Side-chain substitutions in a minibinder against 3-isopropylmalate dehydratase small subunit

The target is the small subunit of 3-isopropylmalate dehydratase.

Target sequence: MEKFTTLTGIAAPLPMVNVDTDMIIPKQYLKTIKRTGLGKALFAEMRYKPDGKLDFAFILNRMPFKDAKILIAGANFGCGSSREHAPWALLDFGIRAIIAPSFADIFFNNCLKNGMLPIVMGERDVQEMTREAQDGKEFTIDLERRRVIRPNGAPVPFPIDDFGRHCLLNGLDDIGLTLEKTADIDKFEDEQRKTQPWLYSAPKAEAAAPAAAAPAAS

Starting binder sequence: NEEIETLEHEVEYYIENFDPNQPERVLRNQLEHVERGYEGLRDRRLRELVDEFRRLYDEMRRRR

In silico complex, binder last:
């Protein structure tokens, strides 16, 4: 449905290394399977004071970074426990892409599965982009050409595998909807497997046809 | 109401932590954001805060 081809927006600088999934989404928010409203939980331990009011010392609470579409982070972003709620909270907040020197492998894959673009860039490029982001300047991500266009116009290439790029470029609507339905279906199938295991005899797998990207109607 | 209180707290933070060396683009965006919020809410306390932030911003511009 919504394609990721060119994204222009504010980038929020969060130059912290080893930002883990507990920081991104505290564990008390893992009880929900809904993705809507999770943006309020994003970085909640840094976003809110103990009295529940917003802590404006945190960058994502201040303009222009409250409206950021891009996050520029430090190395090993998304480390710690596997949590699909982490990319969900980032997406609901409005972040569509993350630029960092490196990502934890599981978080990187969870981003791609959820329509979030994780971009690996060299440390020096990230440092320069962090400074530009601190100035409130806009970045442009050209996924078709695999480039981040810095505010000064300089293109910086980035790697992305062909399948992940294809899914994002074509706006496969079912990435988000599939995850909501998959969680509900997995819950149902888990219960059915316990009570009716004969229904899950393992036939030969049908051929996977990734080119058949017809979105699942919900 | 809670929306007015949140915006007052935001403007208070910008005033208390005002740094004239911050990029003007960032400060202007912050000021324009709170001015739009004031126009929608029309609270007297908020107006006074927004006016003070405007004065700090205007002073910074004159020095640059």
């Amino acid at each position: 449905m919504e394609k990721f081809t060119t994204l222009t927006g504010i980038a929020a600088p969060l130059p912290m290394v080893n930002v883990d999934t507990d920081m991104i989404i505290p564990k008390q928010y893992l009880k929900t399977i809904k993705r809507t409203g999770l943006g309020k939980a994003l970085f909640a331990e840094m976003r809110y004071k103990p009295d529940g009011k917003l802590d404006f010392a945190f960058i994502l609470n201040r303009m222009p970074f409250k409206d950021a579409k891009i996050l520029i982070a430090g190395a090993n972003f998304g480390c710690g426990s596997s949590r699909e709620h982490a990319p969900w909270a980032l997406l609901d907040f409005g972040i569509r892409a993350i630029i960092a020197p490196s990502f934890a492998d599981i978080f990187f894959n969870n981003c791609l599965k959820n329509g979030m673009l994780p971009i690996v860039m060299g440390e020096r490029d990230v440092q320069e982009m962090t400074r530009e982001a601190q100035d409130g300047k806009e970045f442009t991500i050209d996924l078709e050409r695999r480039r981040v266009i810095r505010p000064n116009g300089a293109p910086v290439p980035f790697p992305i595998d062909d399948f992940g790029r294809h899914c994002l470029l074509n706006g496969l609507d079912d990435i988000g909807l599939t995850l909501e339905k998959t969680a509900d279906i997995d819950k149902f199938e888990d219960e059915q497997r316990k009570t009716q295991p004969w229904l899950y005899s393992a036939p030969k797998a049908e051929a996977a046809a990734p080119a058949a990207a017809a979105p699942a109607a919900s | 109401n809670e929306e007015i209180e949140t915006l007052e707290h935001e403007v208070e933070y910008y005033i208390e932590n005002f740094d004239p060396n911050q990029p003007e683009r960032v400060l202007r965006n912050q000021l324009e954001h709170v001015e739009r919020g004031y126009e929608g809410l029309r609270d007297r306390r908020l107006r006074e805060l927004v006016d003070e932030f405007r004065r700090l911003y205007d002073e910074m511009r004159r020095r640059r």

All structures and outcomes below are computed predictions rather than measurements, and real binding may differ.

The first variant is Q30->H, in the binder's second helix. The glutamine lies against target M63 and hydrogen-bonds to its backbone. Predicted affinity falls sharply, so the starting design remains the reference, the best design so far, on which each new variant is built. The model finds no reliable placement for this binder. Histidine can form hydrogen bonds, but its rigid ring probably cannot reproduce the reach and angle of the glutamine amide.

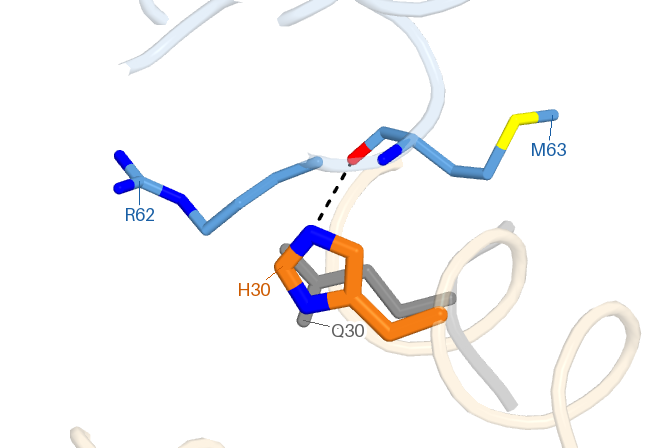
Q30->H beside target R62 and M63, with the old side chain in gray, the new one in orange and target residues in blue. These views use one predicted model apiece and draw its polar contacts as dashes; some don't hold up in repeat predictions, and the text doesn't count them.

V11->I changes a residue in the first helix that has no consistent contact with the target. The substitution is predicted to be beneficial, and this variant becomes the reference. Isoleucine makes no lasting contact either, so the interface does not explain the gain. Its extra methyl group may improve packing within the binder.

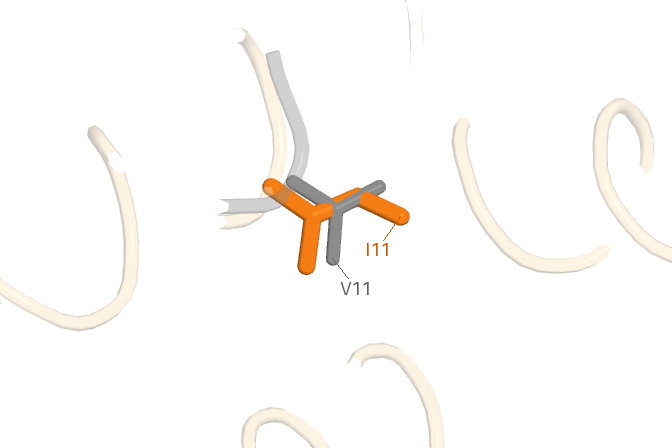
V11->I, with no target residue near enough to be drawn.

Y13->D replaces a first-helix tyrosine that rests against target F56, A57 and R62. The result is a large predicted loss. Aspartate still touches F56 and forms a salt bridge with R62, but no longer reaches A57. The new charge pair apparently cannot make up for the broad surface of an aromatic ring.

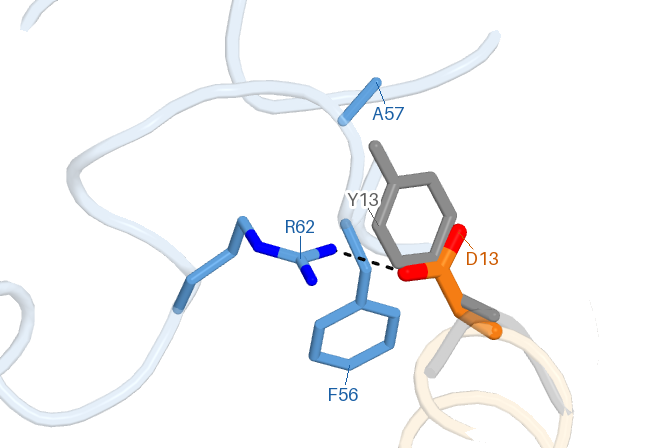
Y13->D with target F56, A57 and R62.

In the second helix, V26->A shortens a side chain that sits against target P64 and D135. By the model, this variant is much less likely to bind, and its position on the target is uncertain. The two methyl groups removed probably fill space that the binder needs to occupy to sit securely.

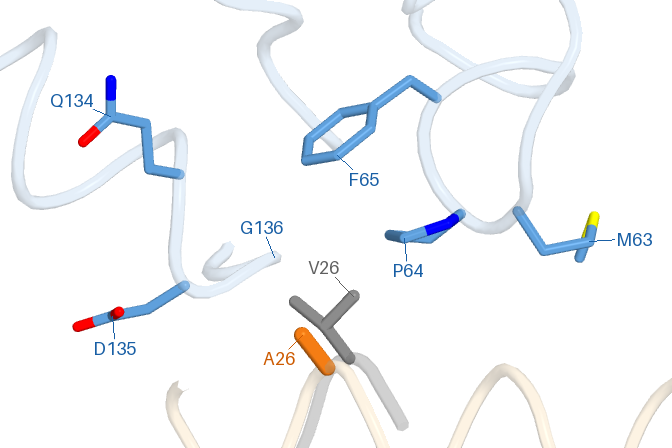
V26->A among target M63, P64, F65, Q134, D135 and G136.

Q30->E puts a carboxylate in place of the amide that hydrogen-bonds to the backbone of target M63. Predicted binding is far weaker, with no well-defined complex. Glutamate has nearly the shape of glutamine, which points to chemistry as the cause: it cannot donate a hydrogen bond, and its charge is costly to remove from water.

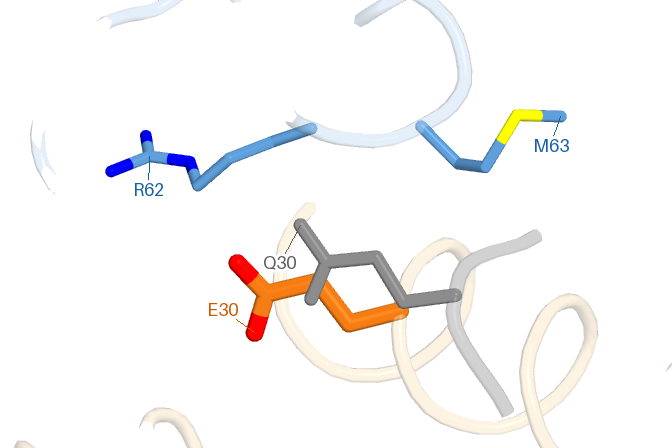
Q30->E next to target R62 and M63.

V26->Y brings an aromatic ring to the spot where valine meets target P64 and D135. This is predicted to be strongly deleterious. Tyrosine keeps P64 and reaches target F65, and binder H33 gains a hydrogen bond to target K66. However, the D135 contact disappears, binder R25 leaves target G136, and binder N29 leaves target M63. The ring seems too bulky to fit without shifting the second helix.

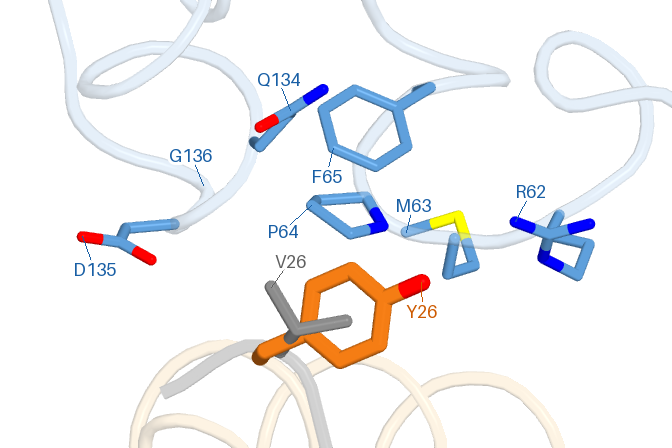
V26->Y with target R62 to F65 and Q134 to G136.

E5->K reverses the charge of a first-helix glutamate that forms a salt bridge with target K53. Predicted affinity falls. The new lysine has no regular partner on the target, although binder H9 picks up a hydrogen bond to target K49 and a contact with target F56. These additions apparently do not repay the lost attraction to K53.

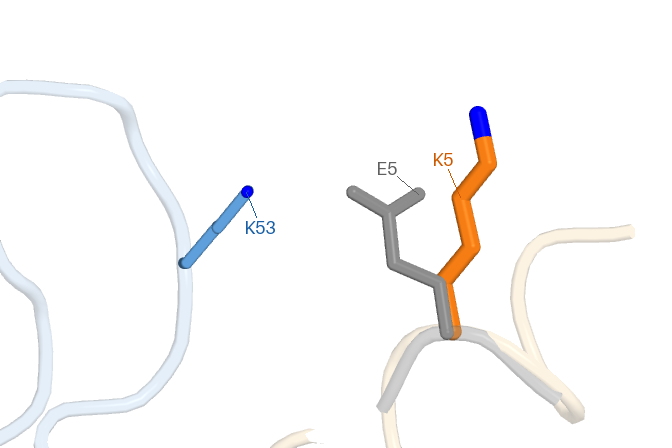
E5->K near target K53.

Q30->Y exchanges the glutamine that grips target M63 for a larger, aromatic residue. The variant is far less likely to bind, by the model, which cannot dock it with any certainty. Tyrosine has a hydrogen-bonding hydroxyl, but carries it at the end of a stiff ring that probably does not fit this close to the target backbone.

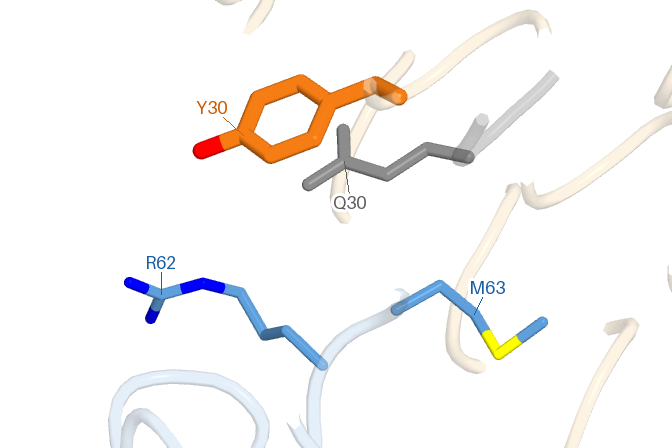
Q30->Y alongside target R62 and M63.

H9->R alters a first-helix histidine that only grazes target F56. The substitution is predicted to be neutral and is not kept. Arginine lies against both F56 and target K53, which brings its positive charge close to that of the lysine. Added packing and electrostatic repulsion may roughly cancel.

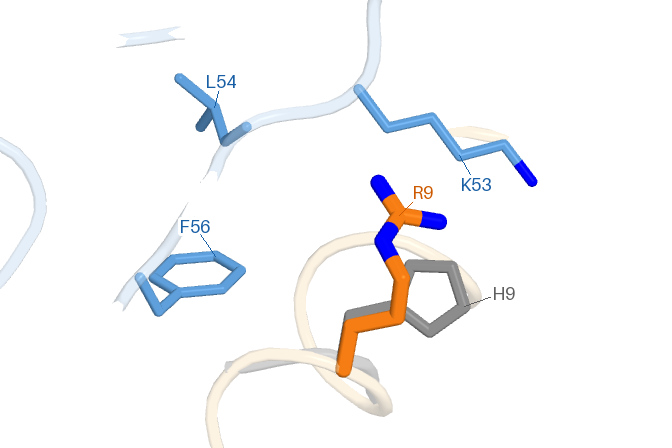
H9->R with target K53, L54 and F56.

Y13->T places a small, branched residue where tyrosine spans target F56, A57 and R62. Predicted binding is much weaker, and no dependable bound arrangement emerges. Threonine retains a hydroxyl but is presumably too short to cover this patch, and it is also less comfortable in a helix.

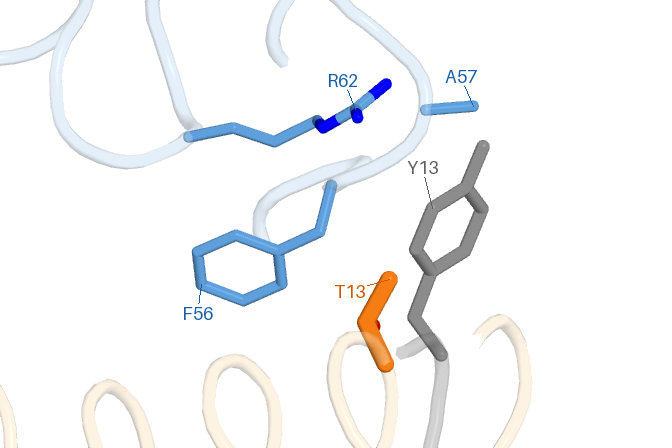
Y13->T facing target F56, A57 and R62.

V26->I adds one carbon to the side chain that touches target P64 and D135. Predicted affinity rises, and the reference now carries V11->I + V26->I. Isoleucine keeps both contacts and extends to target G136. Elsewhere, binder H9 settles against target F56 and binder H33 hydrogen-bonds to target K66. Taken with the alanine and tyrosine variants, this suggests a space of limited size, which valine slightly underfills and isoleucine fills more completely.

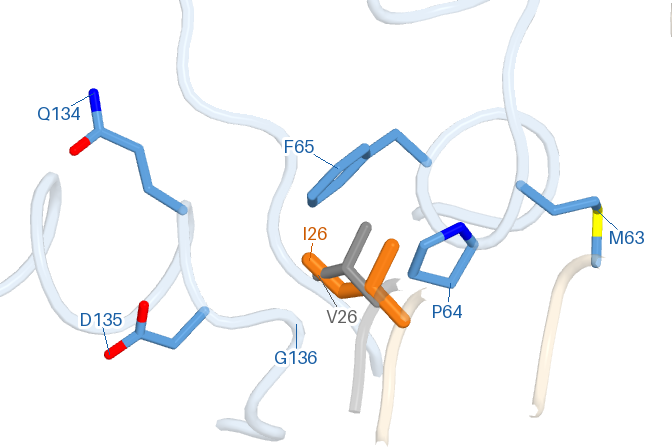
V26->I among target M63, P64, F65, Q134, D135 and G136.

H33->E changes a second-helix histidine that leans on target M63 and hydrogen-bonds to target K66. The outcome is a predicted loss. Glutamate preserves the M63 contact and forms a salt bridge with K66, so the contacts alone do not account for it. The histidine ring may simply cover methionine better, and salt bridges exposed to water often contribute little.

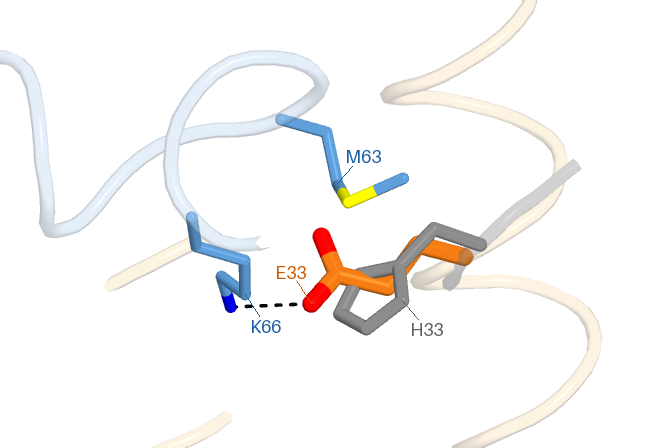
H33->E beside target M63 and K66.

E10->Q removes the charge from a first-helix glutamate that, in the current reference, touches target F56 and forms a salt bridge with target K66. Predicted affinity drops steeply, and the model no longer settles on a binding mode. Because the two side chains are so similar in size, the negative charge is probably what matters here.

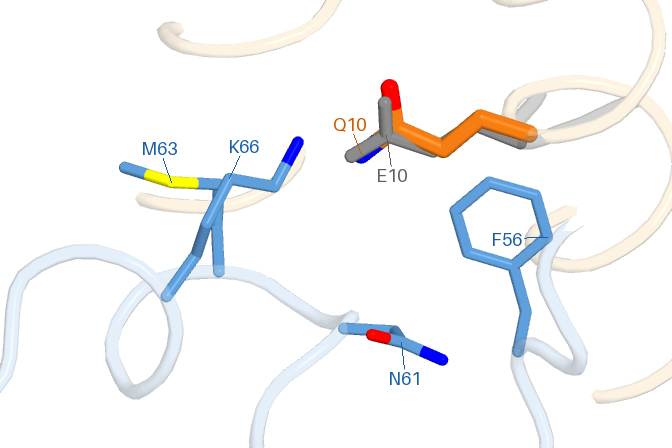
E10->Q, overlaid on the reference's pose, with target F56, N61, M63 and K66.

Q30->A trims the glutamine that contacts target M63 and its backbone down to a methyl group. A large predicted loss follows. Alanine makes only a glancing contact with M63 and has no side-chain hydrogen bond to offer, and binder N29 also loses touch with that methionine. Since a small residue fares badly too, crowding cannot be the whole explanation at position 30. The amide's bond to the backbone is the likely common factor.

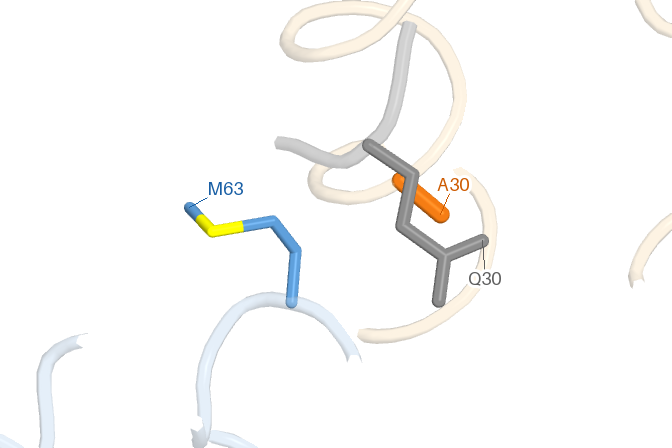
Q30->A next to target M63.

N29->A shortens the neighboring second-helix asparagine, which lies against target M63 and P64. By the model, this variant is more likely to bind, and the substitution joins V11->I + V26->I in the reference. Alanine retains only the P64 contact, so added contacts are not the reason. It favors a helix much more than asparagine does, and it may also avoid the cost of placing a polar amide against a nonpolar surface.

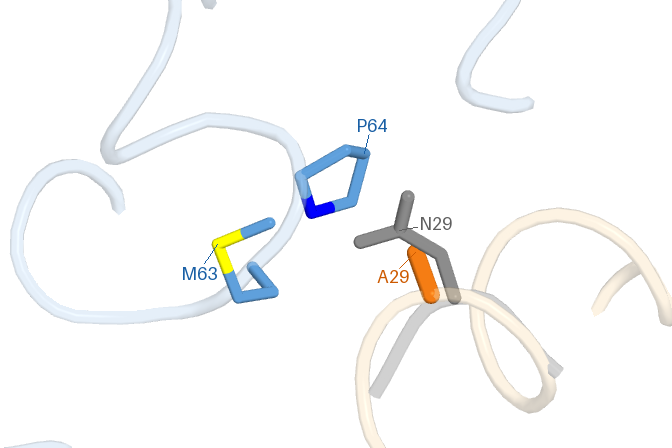
N29->A with target M63 and P64.

Y14->A removes a first-helix ring that rests on target R62 and hydrogen-bonds to the backbone of target M63. Predicted binding is weaker. Alanine makes no persistent contact with the target, and the loss of both interactions is the likely cause. The penalty is smaller than those at position 13, which suggests a supporting role for this tyrosine.

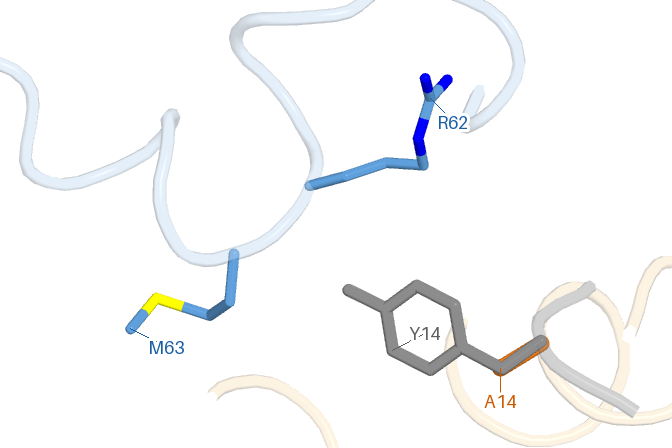
Y14->A near target R62 and M63.

Y13->L sets an aliphatic side chain where tyrosine covers target F56, A57 and R62. The substitution is predicted to be highly deleterious, leaving the binder without a convincing position on the target. Hydrophobicity alone appears insufficient. Like aspartate and threonine, leucine lacks the long, flat ring that can lie against both a phenylalanine and an arginine.

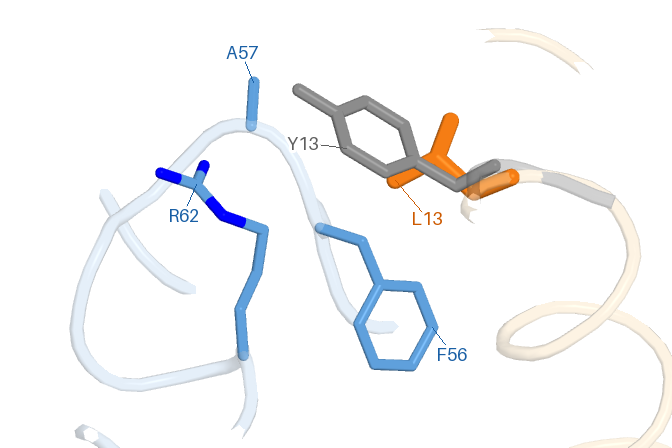
Y13->L facing target F56, A57 and R62.

The best design of the series carries V11->I + V26->I + N29->A. Its predicted binding is much stronger than that of the starting design, and its interface is modelled with confidence.

Final binder sequence: NEEIETLEHEIEYYIENFDPNQPERILRAQLEHVERGYEGLRDRRLRELVDEFRRLYDEMRRRR

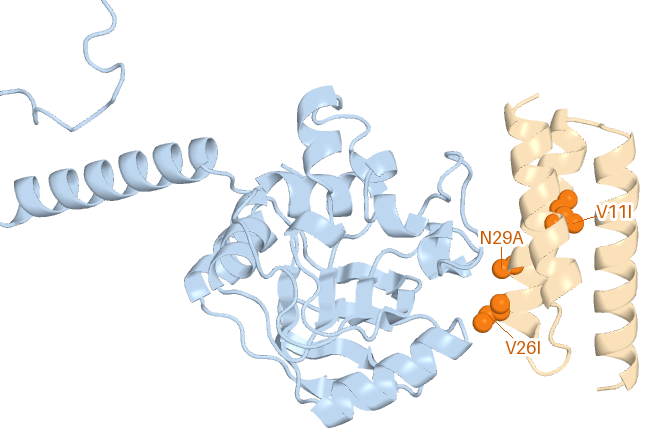
The whole final complex, with the target in pale blue, the binder in pale orange and the side chains that differ from the start as orange spheres.

The predictions favor a binder whose first helix covers target F56, A57 and R62, and whose second helix covers target M63 to K66 and the loop from D135 to K137. Binder positions 10, 13, 26 and 30 carry the interface. Position 13 favors tyrosine over smaller polar, charged or aliphatic residues. Position 30 favors glutamine, which bonds to the backbone of target M63, and tolerates none of the replacements tried. Position 26 favors a medium-sized, branched hydrophobic residue, with isoleucine ahead of valine and both far ahead of alanine or tyrosine. Position 10 favors glutamate over its neutral amide, although its salt bridge to target K66 does not appear in every modelled complex, including the final one.

Around this core, the predictions favor keeping binder Y14 and H33, avoiding a positive charge at position 5 near target K53, and using isoleucine at 11 and alanine at 29, which may act through the binder's own structure. They argue against trading a well-placed ring for a salt bridge, as at positions 13 and 33, and against adding so much bulk at position 26 that neighboring residues lose their contacts.